# Designing an antibody Fv against a HIT-like protein

The target is a HIT-like protein from Gammaproteobacteria.

Target sequence: MSQDCLFCKISNGDIPSEMIYQDDEVFVIKDLYPKADVHLLVIPRLHIASLEQLETAHDALLGRILRRLPELAREQGLEEGFRTIINTGKGSGQEIFHLHIHLMGGKRMPGFA

Starting Fv, numbered sequentially along each chain: VH: QVQLQESGPGLVKPSETLSLTCTVSGFSISDDILHWVRQAPGKGLEWLGVIILEDIIFYNTPFTSRLTISVDTSKNQFSLKLSSVTAADTAVYYCARFDSGGGYHWGQGTLVTVSS VL: EIVLTQSPDFQSVTPKEKVTITCRASQSVLPFLHWYQQKPDQSPKLLIKHASQSISGIPSRFSGSGSGTDFTLTINSLEAEDAATYYCQQRYMWPITFGQGTKLEIK

Here is the predicted structure of the unmutated complex.
Amino acid sequence: MSQDCLFCKISNGDIPSEMIYQDDEVFVIKDLYPKADVHLLVIPRLHIASLEQLETAHDALLGRILRRLPELAREQGLEEGFRTIINTGKGSGQEIFHLHIHLMGGKRMPGFA
Amino acid sequence: QVQLQESGPGLVKPSETLSLTCTVSGFSISDDILHWVRQAPGKGLEWLGVIILEDIIFYNTPFTSRLTISVDTSKNQFSLKLSSVTAADTAVYYCARFDSGGGYHWGQGTLVTVSS
Amino acid sequence: EIVLTQSPDFQSVTPKEKVTITCRASQSVLPFLHWYQQKPDQSPKLLIKHASQSISGIPSRFSGSGSGTDFTLTINSLEAEDAATYYCQQRYMWPITFGQGTKLEIK
Repeated sequence: MSQDCLFCKISNGDIPSEMIYQDDEVFVIKDLYPKADVHLLVIPRLHIASLEQLETAHDALLGRILRRLPELAREQGLEEGFRTIINTGKGSGQEIFHLHIHLMGGKRMPGFA
Repeated sequence: QVQLQESGPGLVKPSETLSLTCTVSGFSISDDILHWVRQAPGKGLEWLGVIILEDIIFYNTPFTSRLTISVDTSKNQFSLKLSSVTAADTAVYYCARFDSGGGYHWGQGTLVTVSS
Repeated sequence: EIVLTQSPDFQSVTPKEKVTITCRASQSVLPFLHWYQQKPDQSPKLLIKHASQSISGIPSRFSGSGSGTDFTLTINSLEAEDAATYYCQQRYMWPITFGQGTKLEIK
């Protein structure tokens, strides 16, 4: 566990953040700087720095997290679709090196421009 | 051994600025979550604000216009300034660390009296 | 802001009795509810974190329970040194808030 990881500190309650959803394996919070009408971060409690650090032992966890995304989107009113983004590495815009999935949707979605 | 210790003037005149410093030993303030909490005489605990990893600062809503939290990493200190004080700001002021990995620590507290 | 309401405000207790103190949150704080003990002229001391997790160095007679909005601190077989004021604290969302306190005195 990383002592200076922002998402680990949120996971253990050292940094308060309202949880849209949480269980033993994952928690979901709002992005502080939303880029869409709905912009959530879906975050495994286990500290994995990025997709590059995935191991076979993580397969079942990732599968369960991915299967939860449509339910989360529906609960946020995203019946017409949602976008998921995983930034990997600083060159793609990853700033916090704890794996997280952006879940975005609504009428004000940014383009791929 | 982790220690937090508040220091500053014990008496402040109304309308002036209350200024306190928390000196920390046993850990680096740049890696931690540090809070200010106060307690008026005979009253309960009131959270004032936090600095997180020497960067992110939150203030309790009633204090957003009067409260400043800052750090001096070279001295391993963090500070509180509360402007435009009144008698209602008389309290024991605590600095505190709430960190599940590093521990939960409180300073001993320092009484600040606001009086003419 | 999340309001924490403790009950009772004050209780006079007899040694060796079981004492319960409740904390009710105005909304769910699951599980980020913590309990502190404060003796006169001392800083607060953490007794229980995350509703029910024990803290190294705290006597086992202190326990916590509950989730959601209703939480309880229990002292099984009170000792004279337990005379203090007790606070619940939530760290679920900003601002961090405390209950108003429960003062226990020994008869």

Every structure and binding outcome here is computed rather than measured.

## Round 1: heavy-chain D99H, light-chain H50L and Y92T

Q: Heavy-chain Asp99 forms a salt bridge with target Lys9, light-chain His50 hydrogen-bonds to target Asn12, and light-chain Tyr92 engages target Ser17 through Met19. What do D99H, H50L and Y92T do?

A: They bring a large predicted loss, so the starting design remains the parent sequence. The variant cannot be placed reliably, and any of the substitutions could be responsible.

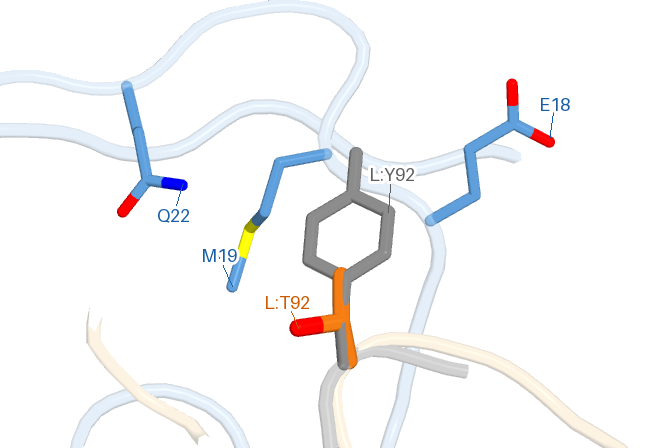
Light-chain Y92T is shown with the old side chain gray, the new one orange, and target Glu18, Met19 and Gln22 blue. Here and below, any dashes link polar atoms that lie close in one sampled model; the text follows the consensus of the predictions, so the two can differ.

## Round 2: heavy-chain I52T and S100F

Q: Heavy-chain Ile52 rests against target Ile15, while heavy-chain Ser100 touches target Asn12 and hydrogen-bonds to Asp14. How do I52T and S100F fare?

A: The pair comes out far behind in the prediction and is dropped. No dependable binding geometry emerges, though phenylalanine may be too bulky for serine's polar site.

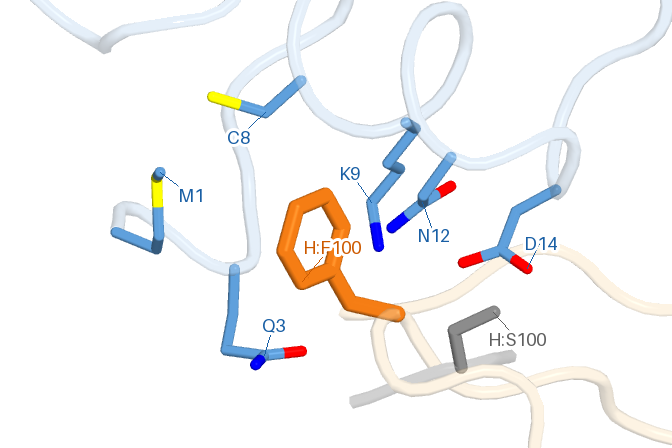
Heavy-chain S100F is overlaid on the earlier pose, near target Lys9, Asn12 and Asp14.

## Round 3: heavy-chain I33V, light-chain P31N

Q: Heavy-chain Ile33 contacts target Lys9, Asp14 and Ile15, and light-chain Pro31 grazes target Gln22. What follows from I33V and P31N?

A: Predicted affinity is about the same, and neither is kept. Valine still reaches target Lys9 and Ile15, while asparagine finds no lasting partner. New contacts elsewhere with target Asp4, Leu6 and Leu32 may offset losses at Asn12, Gly13 and Gln22.

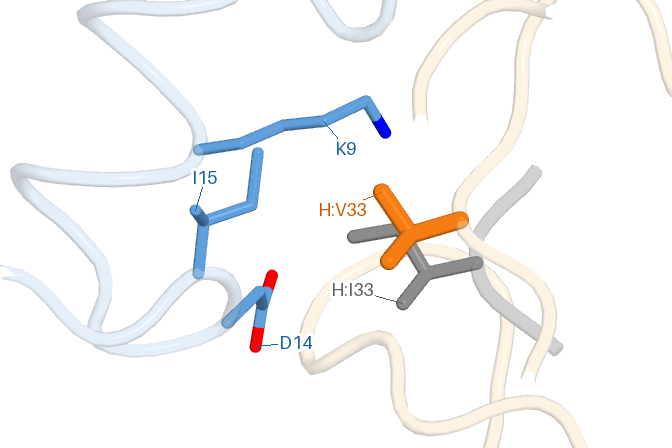
Heavy-chain I33V appears with target Lys9, Asp14 and Ile15.

## Round 4: heavy-chain L53Q, light-chain L30Q and F32S

Q: Heavy-chain Leu53 skims target Asp4 and Lys9, the light-chain Leu30 backbone hydrogen-bonds to target Gln22, and light-chain Phe32 covers target Gly13 and Met19. What happens with L53Q, L30Q and F32S?

A: They are predicted to diminish binding sharply and are discarded. The pose is uncertain, but trading so much nonpolar surface for polar groups is a plausible cause.

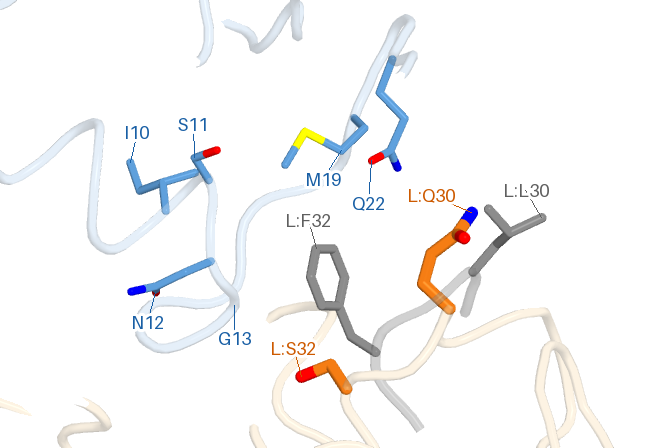
Light-chain F32S and L30Q are drawn near target Gly13, Met19 and Gln22.

## Round 5: heavy-chain L53F, light-chain W94F

Q: Heavy-chain Leu53 hardly reaches target Asp4 and Lys9, while light-chain Trp94 lies against target Pro16 and hydrogen-bonds to its backbone. What do L53F and W94F change?

A: They give a predicted gain, and both enter the parent sequence. Heavy-chain Phe53 spreads across target Asp4, Cys5, Leu6 and Lys9, and light-chain Phe94 stays on Pro16 without the hydrogen bond. The broader packing at position 53 is a likely contributor, although neither substitution is tested alone.

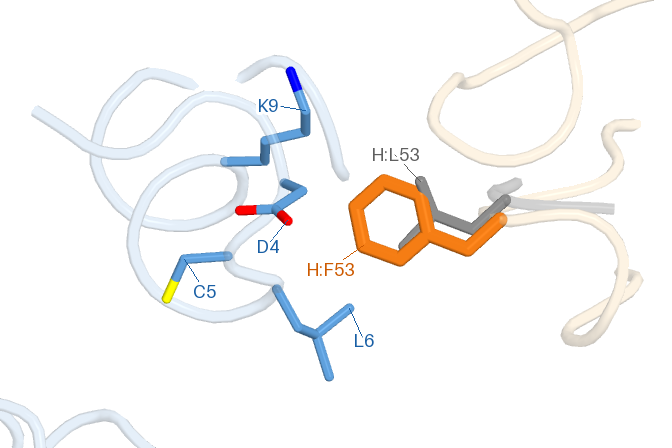
Heavy-chain L53F is shown with target Asp4, Cys5, Leu6 and Lys9.

## Round 6: heavy-chain F98N, light-chain H50Q

Q: Heavy-chain Phe98 brushes target Asp14, and light-chain His50 hydrogen-bonds to the backbone of target Asn12. Where do F98N and H50Q lead?

A: Predicted affinity is lower, so the parent sequence stands. Glutamine preserves the Asn12 bond and asparagine adds one to the Asp14 backbone, but heavy-chain Asp99 loses its salt bridge and heavy-chain Ile33 and Phe53 lose some packing. The added bond may not repay that rearrangement.

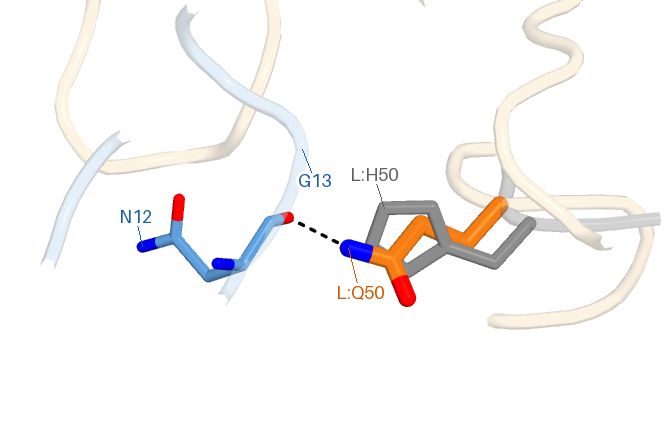
Light-chain H50Q appears beside target Asn12 and Gly13.

## Round 7: heavy-chain I52V, light-chain Y92L

Q: Heavy-chain Ile52 meets target Ile15, while light-chain Tyr92 leans on target Glu18 and hydrogen-bonds to the Ser17 and Met19 backbones. What comes of I52V and Y92L?

A: The predicted loss is large, and both are dropped. Valine retains the Ile15 contact, whereas leucine keeps only the backbone bond to Ser17. This suggests, without isolating it, that the missing tyrosine side chain is the main cost.

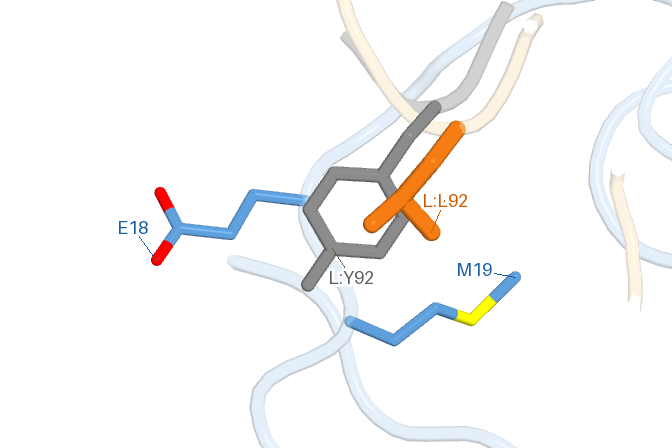
Light-chain Y92L is drawn with target Glu18 and Met19.

## Round 8: heavy-chain Y104K, light-chain R91H

Q: Target Asp14 has a glancing contact with heavy-chain Tyr104 and a salt bridge with light-chain Arg91. What is the effect of Y104K and R91H?

A: They are predicted to destabilize the complex greatly and are not kept. With no trustworthy pose, the contacts cannot show whether the cause is losing the salt bridge or accommodating the new side chains.

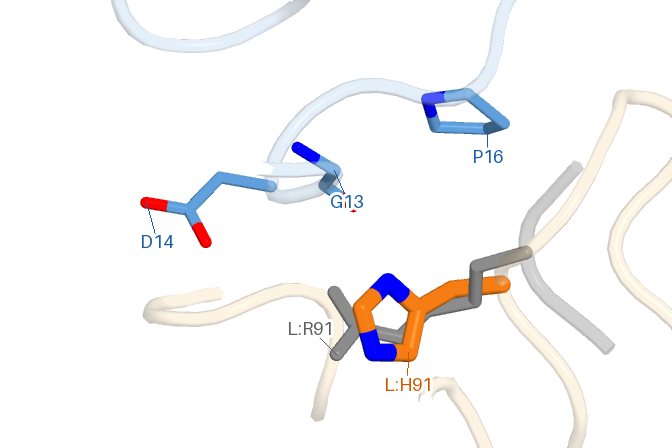
Light-chain R91H is shown near target Gly13, Asp14 and Pro16.

## Round 9: heavy-chain I56M, light-chain L30Y and R91Q

Q: Heavy-chain Ile56 grazes target Leu6, light-chain Leu30 skims target Gln22, and light-chain Arg91 pairs with target Asp14. How do I56M, L30Y and R91Q fare?

A: The trio comes out ahead in the prediction and is carried forward. Methionine and tyrosine remain peripheral, while glutamine hydrogen-bonds to the target Gly13 backbone and touches Pro16. The arginine salt bridge therefore looks dispensable, perhaps because a flexible neutral side chain can also fit this loop.

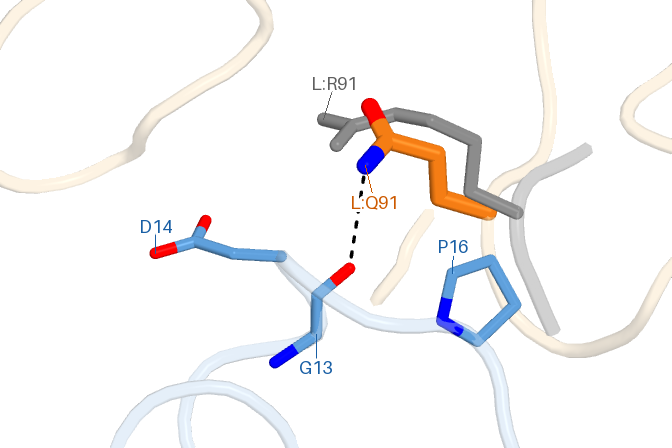
Light-chain R91Q is shown near target Gly13, Asp14 and Pro16.

## Round 10: heavy-chain I33V and G102L, light-chain M93I

Q: Heavy-chain Ile33 contacts target Lys9, Asp14 and Ile15, heavy-chain Gly102 has no consistent partner, and light-chain Met93 meets target Glu18. What do I33V, G102L and M93I do?

A: They are predicted to boost binding and join the parent sequence. Leucine now reaches target Gln3, valine keeps Lys9 and Ile15, and isoleucine keeps Glu18. Heavy-chain Met56 also settles onto target Leu6, so wider coverage of the target's N-terminal end may explain the result.

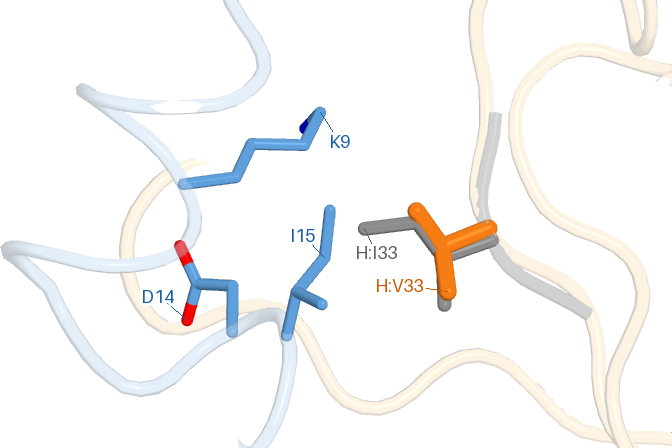
Heavy-chain I33V is drawn beside target Lys9, Asp14 and Ile15.

## Round 11: light-chain Y92W and F94L

Q: Light-chain Tyr92 engages target Ser17, Glu18 and Met19, and light-chain Phe94 rests on target Pro16. What happens with Y92W and F94L?

A: Predicted affinity is far lower, and the pair is discarded. Leucine still touches Pro16, but tryptophan gives up tyrosine's contacts and lies against target Gln22. Its larger ring may not fit where tyrosine does, although F94L could share the blame.

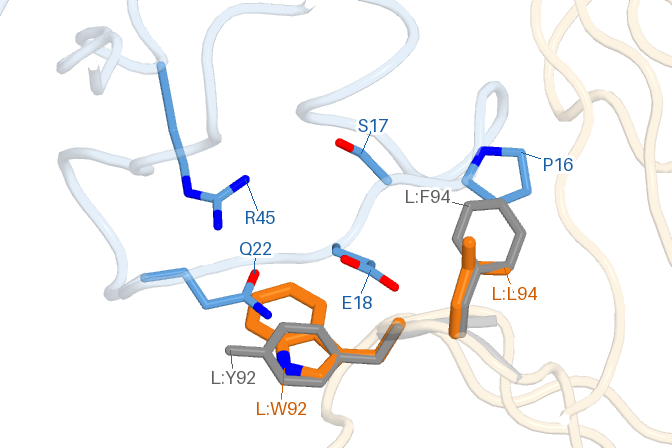
Light-chain Y92W and F94L appear near target Pro16, Ser17, Glu18 and Gln22, with the old binder overlaid on the new pose.

## Round 12: heavy-chain D99G, light-chain F32Y

Q: Heavy-chain Asp99 pairs with target Lys9 while sitting against the like-charged Asp14, and light-chain Phe32 covers target Asn12 and Gly13. What follows from D99G and F32Y?

A: The result is a predicted loss, leaving the parent sequence unchanged. Tyrosine keeps Gly13 and hydrogen-bonds to target Gln22, but glycine forfeits the salt bridge and scarcely reaches Asp14. Light-chain His50 also loses its bond to target Asn12. These missing polar contacts probably outweigh the new ones.

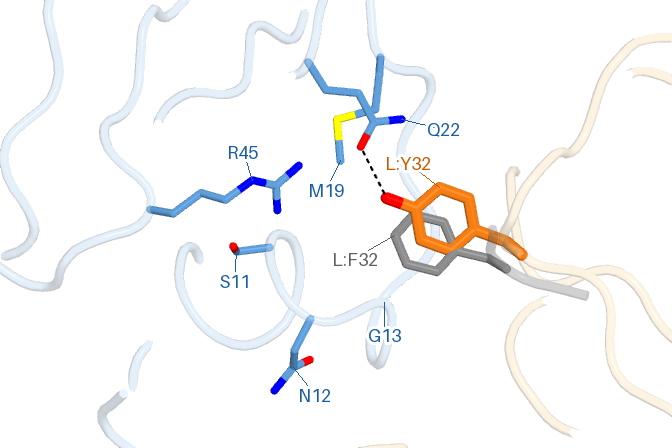
Light-chain F32Y is shown with target Asn12, Gly13, Met19 and Gln22.

## Round 13: heavy-chain F98M, light-chain P31N

Q: Heavy-chain Phe98 brushes target Asp14, and light-chain Pro31 makes no lasting target contact. Where do F98M and P31N lead?

A: They are predicted to stabilize the complex, and both are kept. Neither adds a direct contact, although light-chain Gln91 moves its hydrogen bond from the target Gly13 backbone to that of Asp14 and regains Pro16. The antibody loops may settle differently, but the contacts offer no clear explanation.

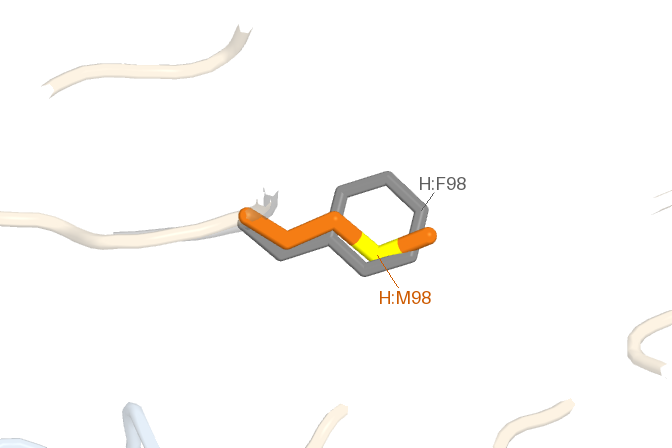
Heavy-chain F98M is shown with no target residue near enough to draw.

## Round 14: light-chain F32Y and Q91M

Q: Light-chain Phe32 covers target Asn12 and Gly13, while light-chain Gln91 hydrogen-bonds to the target Asp14 backbone and touches Pro16. What do F32Y and Q91M change?

A: The pair comes out about level in the prediction and is not adopted. Tyrosine trades Asn12 for a hydrogen bond to target Gln22, and methionine lies along Asp14 and Pro16. These contacts may balance the loss of glutamine's bond.

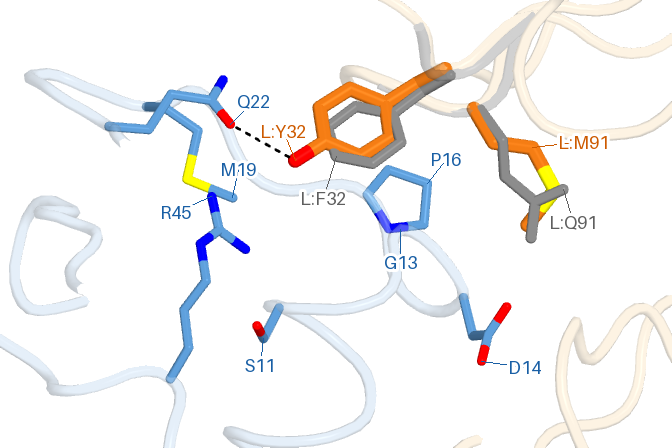
Light-chain F32Y and Q91M appear with target Gly13, Asp14, Pro16 and Gln22.

## Round 15: light-chain F32K and I93G

Q: Light-chain Phe32 sits over target Asn12 and Gly13, and light-chain Ile93 leans on target Glu18. How do F32K and I93G fare?

A: They are predicted to diminish binding and are dropped. Lysine retains only Gly13, and glycine loses Glu18 and just grazes target Pro16. Reduced packing is the likely cost, possibly compounded by glycine's flexibility.

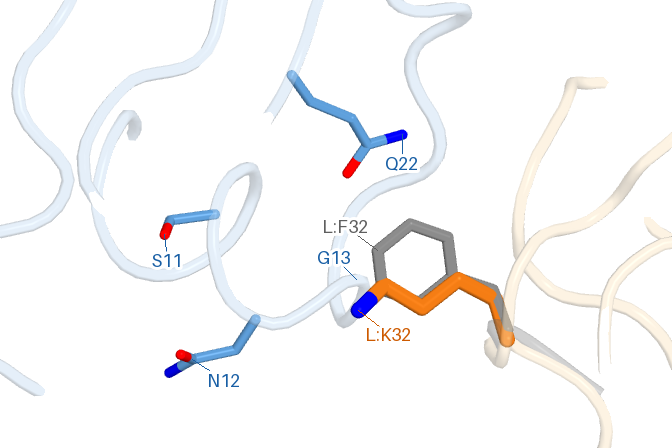
Light-chain F32K is drawn near target Ser11, Asn12, Gly13 and Gln22.

## Round 16: heavy-chain I29V, light-chain F32Y and Q91M

Q: Heavy-chain Ile29 has no regular target partner, light-chain Phe32 meets target Asn12 and Gly13, and light-chain Gln91 meets target Asp14 and Pro16. What if I29V accompanies F32Y and Q91M?

A: Predicted affinity is essentially unchanged, so the parent sequence stays. Tyrosine and methionine repeat their round 14 contacts, and valine stays off the interface, which probably explains why adding it matters little.

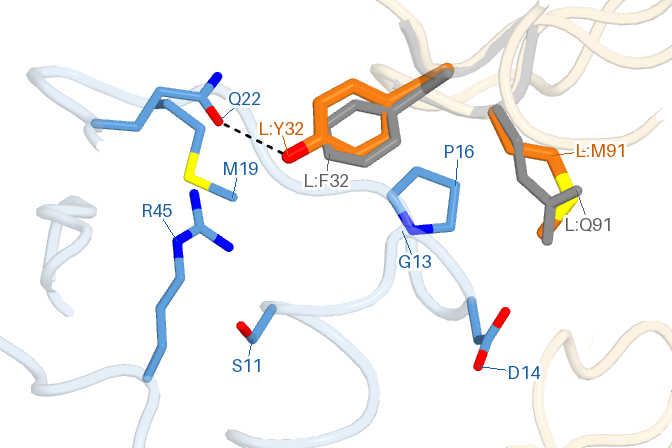
Light-chain F32Y and Q91M are shown beside target Gly13, Asp14, Pro16 and Gln22.

## Round 17: heavy-chain D99S and Y104N

Q: Heavy-chain Asp99 bridges to target Lys9 and abuts Asp14, while heavy-chain Tyr104 now lacks a consistent target contact. What comes of D99S and Y104N?

A: There is no clear predicted gain or loss, and neither is kept. Serine hydrogen-bonds to Asp14, and asparagine remains unengaged. Replacing charge repulsion with a hydrogen bond may compensate for the lost salt bridge, whereas glycine in round 12 has no side chain to make that bond.

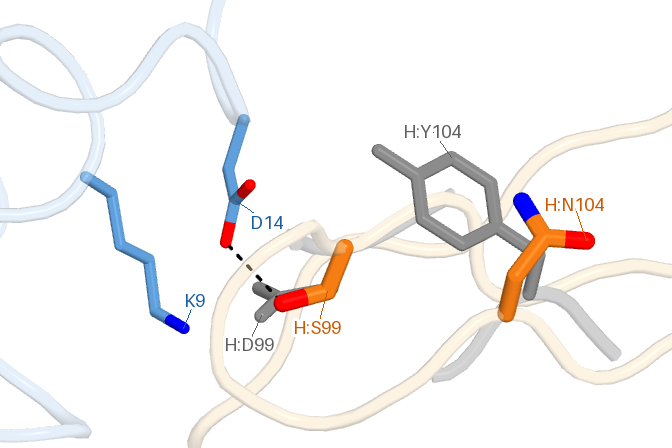
Heavy-chain D99S and Y104N appear with target Lys9 and Asp14.

## Round 18: heavy-chain S100G, light-chain F94L

Q: Heavy-chain Ser100 hydrogen-bonds to target Asp14 through its backbone and side chain, and light-chain Phe94 rests on target Pro16. What is the effect of S100G and F94L?

A: The variant falls far behind in the prediction and is discarded. Glycine keeps only the backbone bond, while leucine still touches Pro16. Losing serine's hydroxyl, losing an aromatic face against proline, or both could account for this.

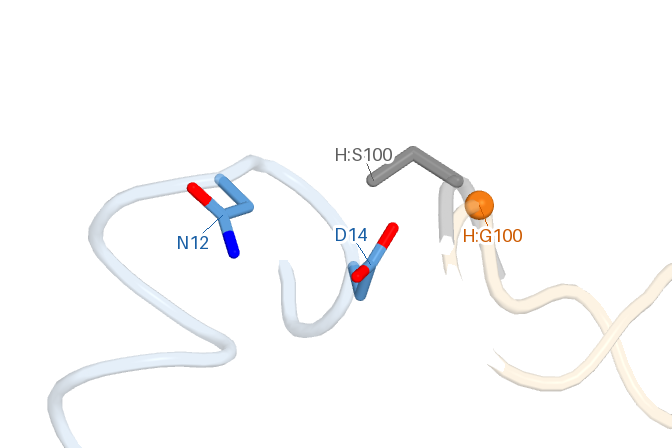
Heavy-chain S100G is drawn with target Asn12 and Asp14.

## The resulting design

The best design is the parent sequence established in round 13, whose predicted affinity is far higher than the starting design's. It carries heavy-chain I33V, L53F, I56M, F98M and G102L, and light-chain L30Y, P31N, R91Q, M93I and W94F.

Final sequence: VH: QVQLQESGPGLVKPSETLSLTCTVSGFSISDDVLHWVRQAPGKGLEWLGVIIFEDMIFYNTPFTSRLTISVDTSKNQFSLKLSSVTAADTAVYYCARMDSGLGYHWGQGTLVTVSS VL: EIVLTQSPDFQSVTPKEKVTITCRASQSVYNFLHWYQQKPDQSPKLLIKHASQSISGIPSRFSGSGSGTDFTLTINSLEAEDAATYYCQQQYIFPITFGQGTKLEIK

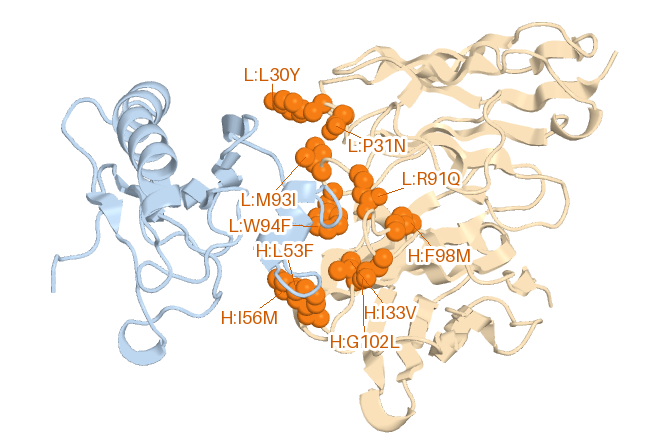
The whole final complex is shown with the target pale blue, the binder pale orange and the side chains that differ from the start as orange spheres.

## What this target wants from a binder

The predictions favor nonpolar coverage of the target's N-terminal region by the heavy chain: Phe53 across target Asp4, Cys5, Leu6 and Lys9, Met56 on target Leu6, Leu102 on target Gln3, and Val33 and Ile52 around target Ile15.

Along target Asn12 to Asp14, they favor hydrogen bonds from heavy-chain Ser100 and light-chain His50, with phenylalanine or tyrosine at light-chain position 32. Salt bridges appear replaceable, since heavy-chain position 99 accepts aspartate or serine, and light-chain position 91 accepts glutamine or methionine.

Along target Pro16 to Met19, they favor light-chain Tyr92 for packing and hydrogen bonding, a nonpolar light-chain residue 93 against target Glu18, and an aromatic light-chain residue 94 joining light-chain Ile96 on the proline.

The predictions disfavor replacing light-chain Tyr92 or heavy-chain Ser100, placing leucine at light-chain position 94, removing the ring at light-chain position 32, and reducing contacting side chains to glycine. Because every substitution is tested alongside others, these preferences remain inferences.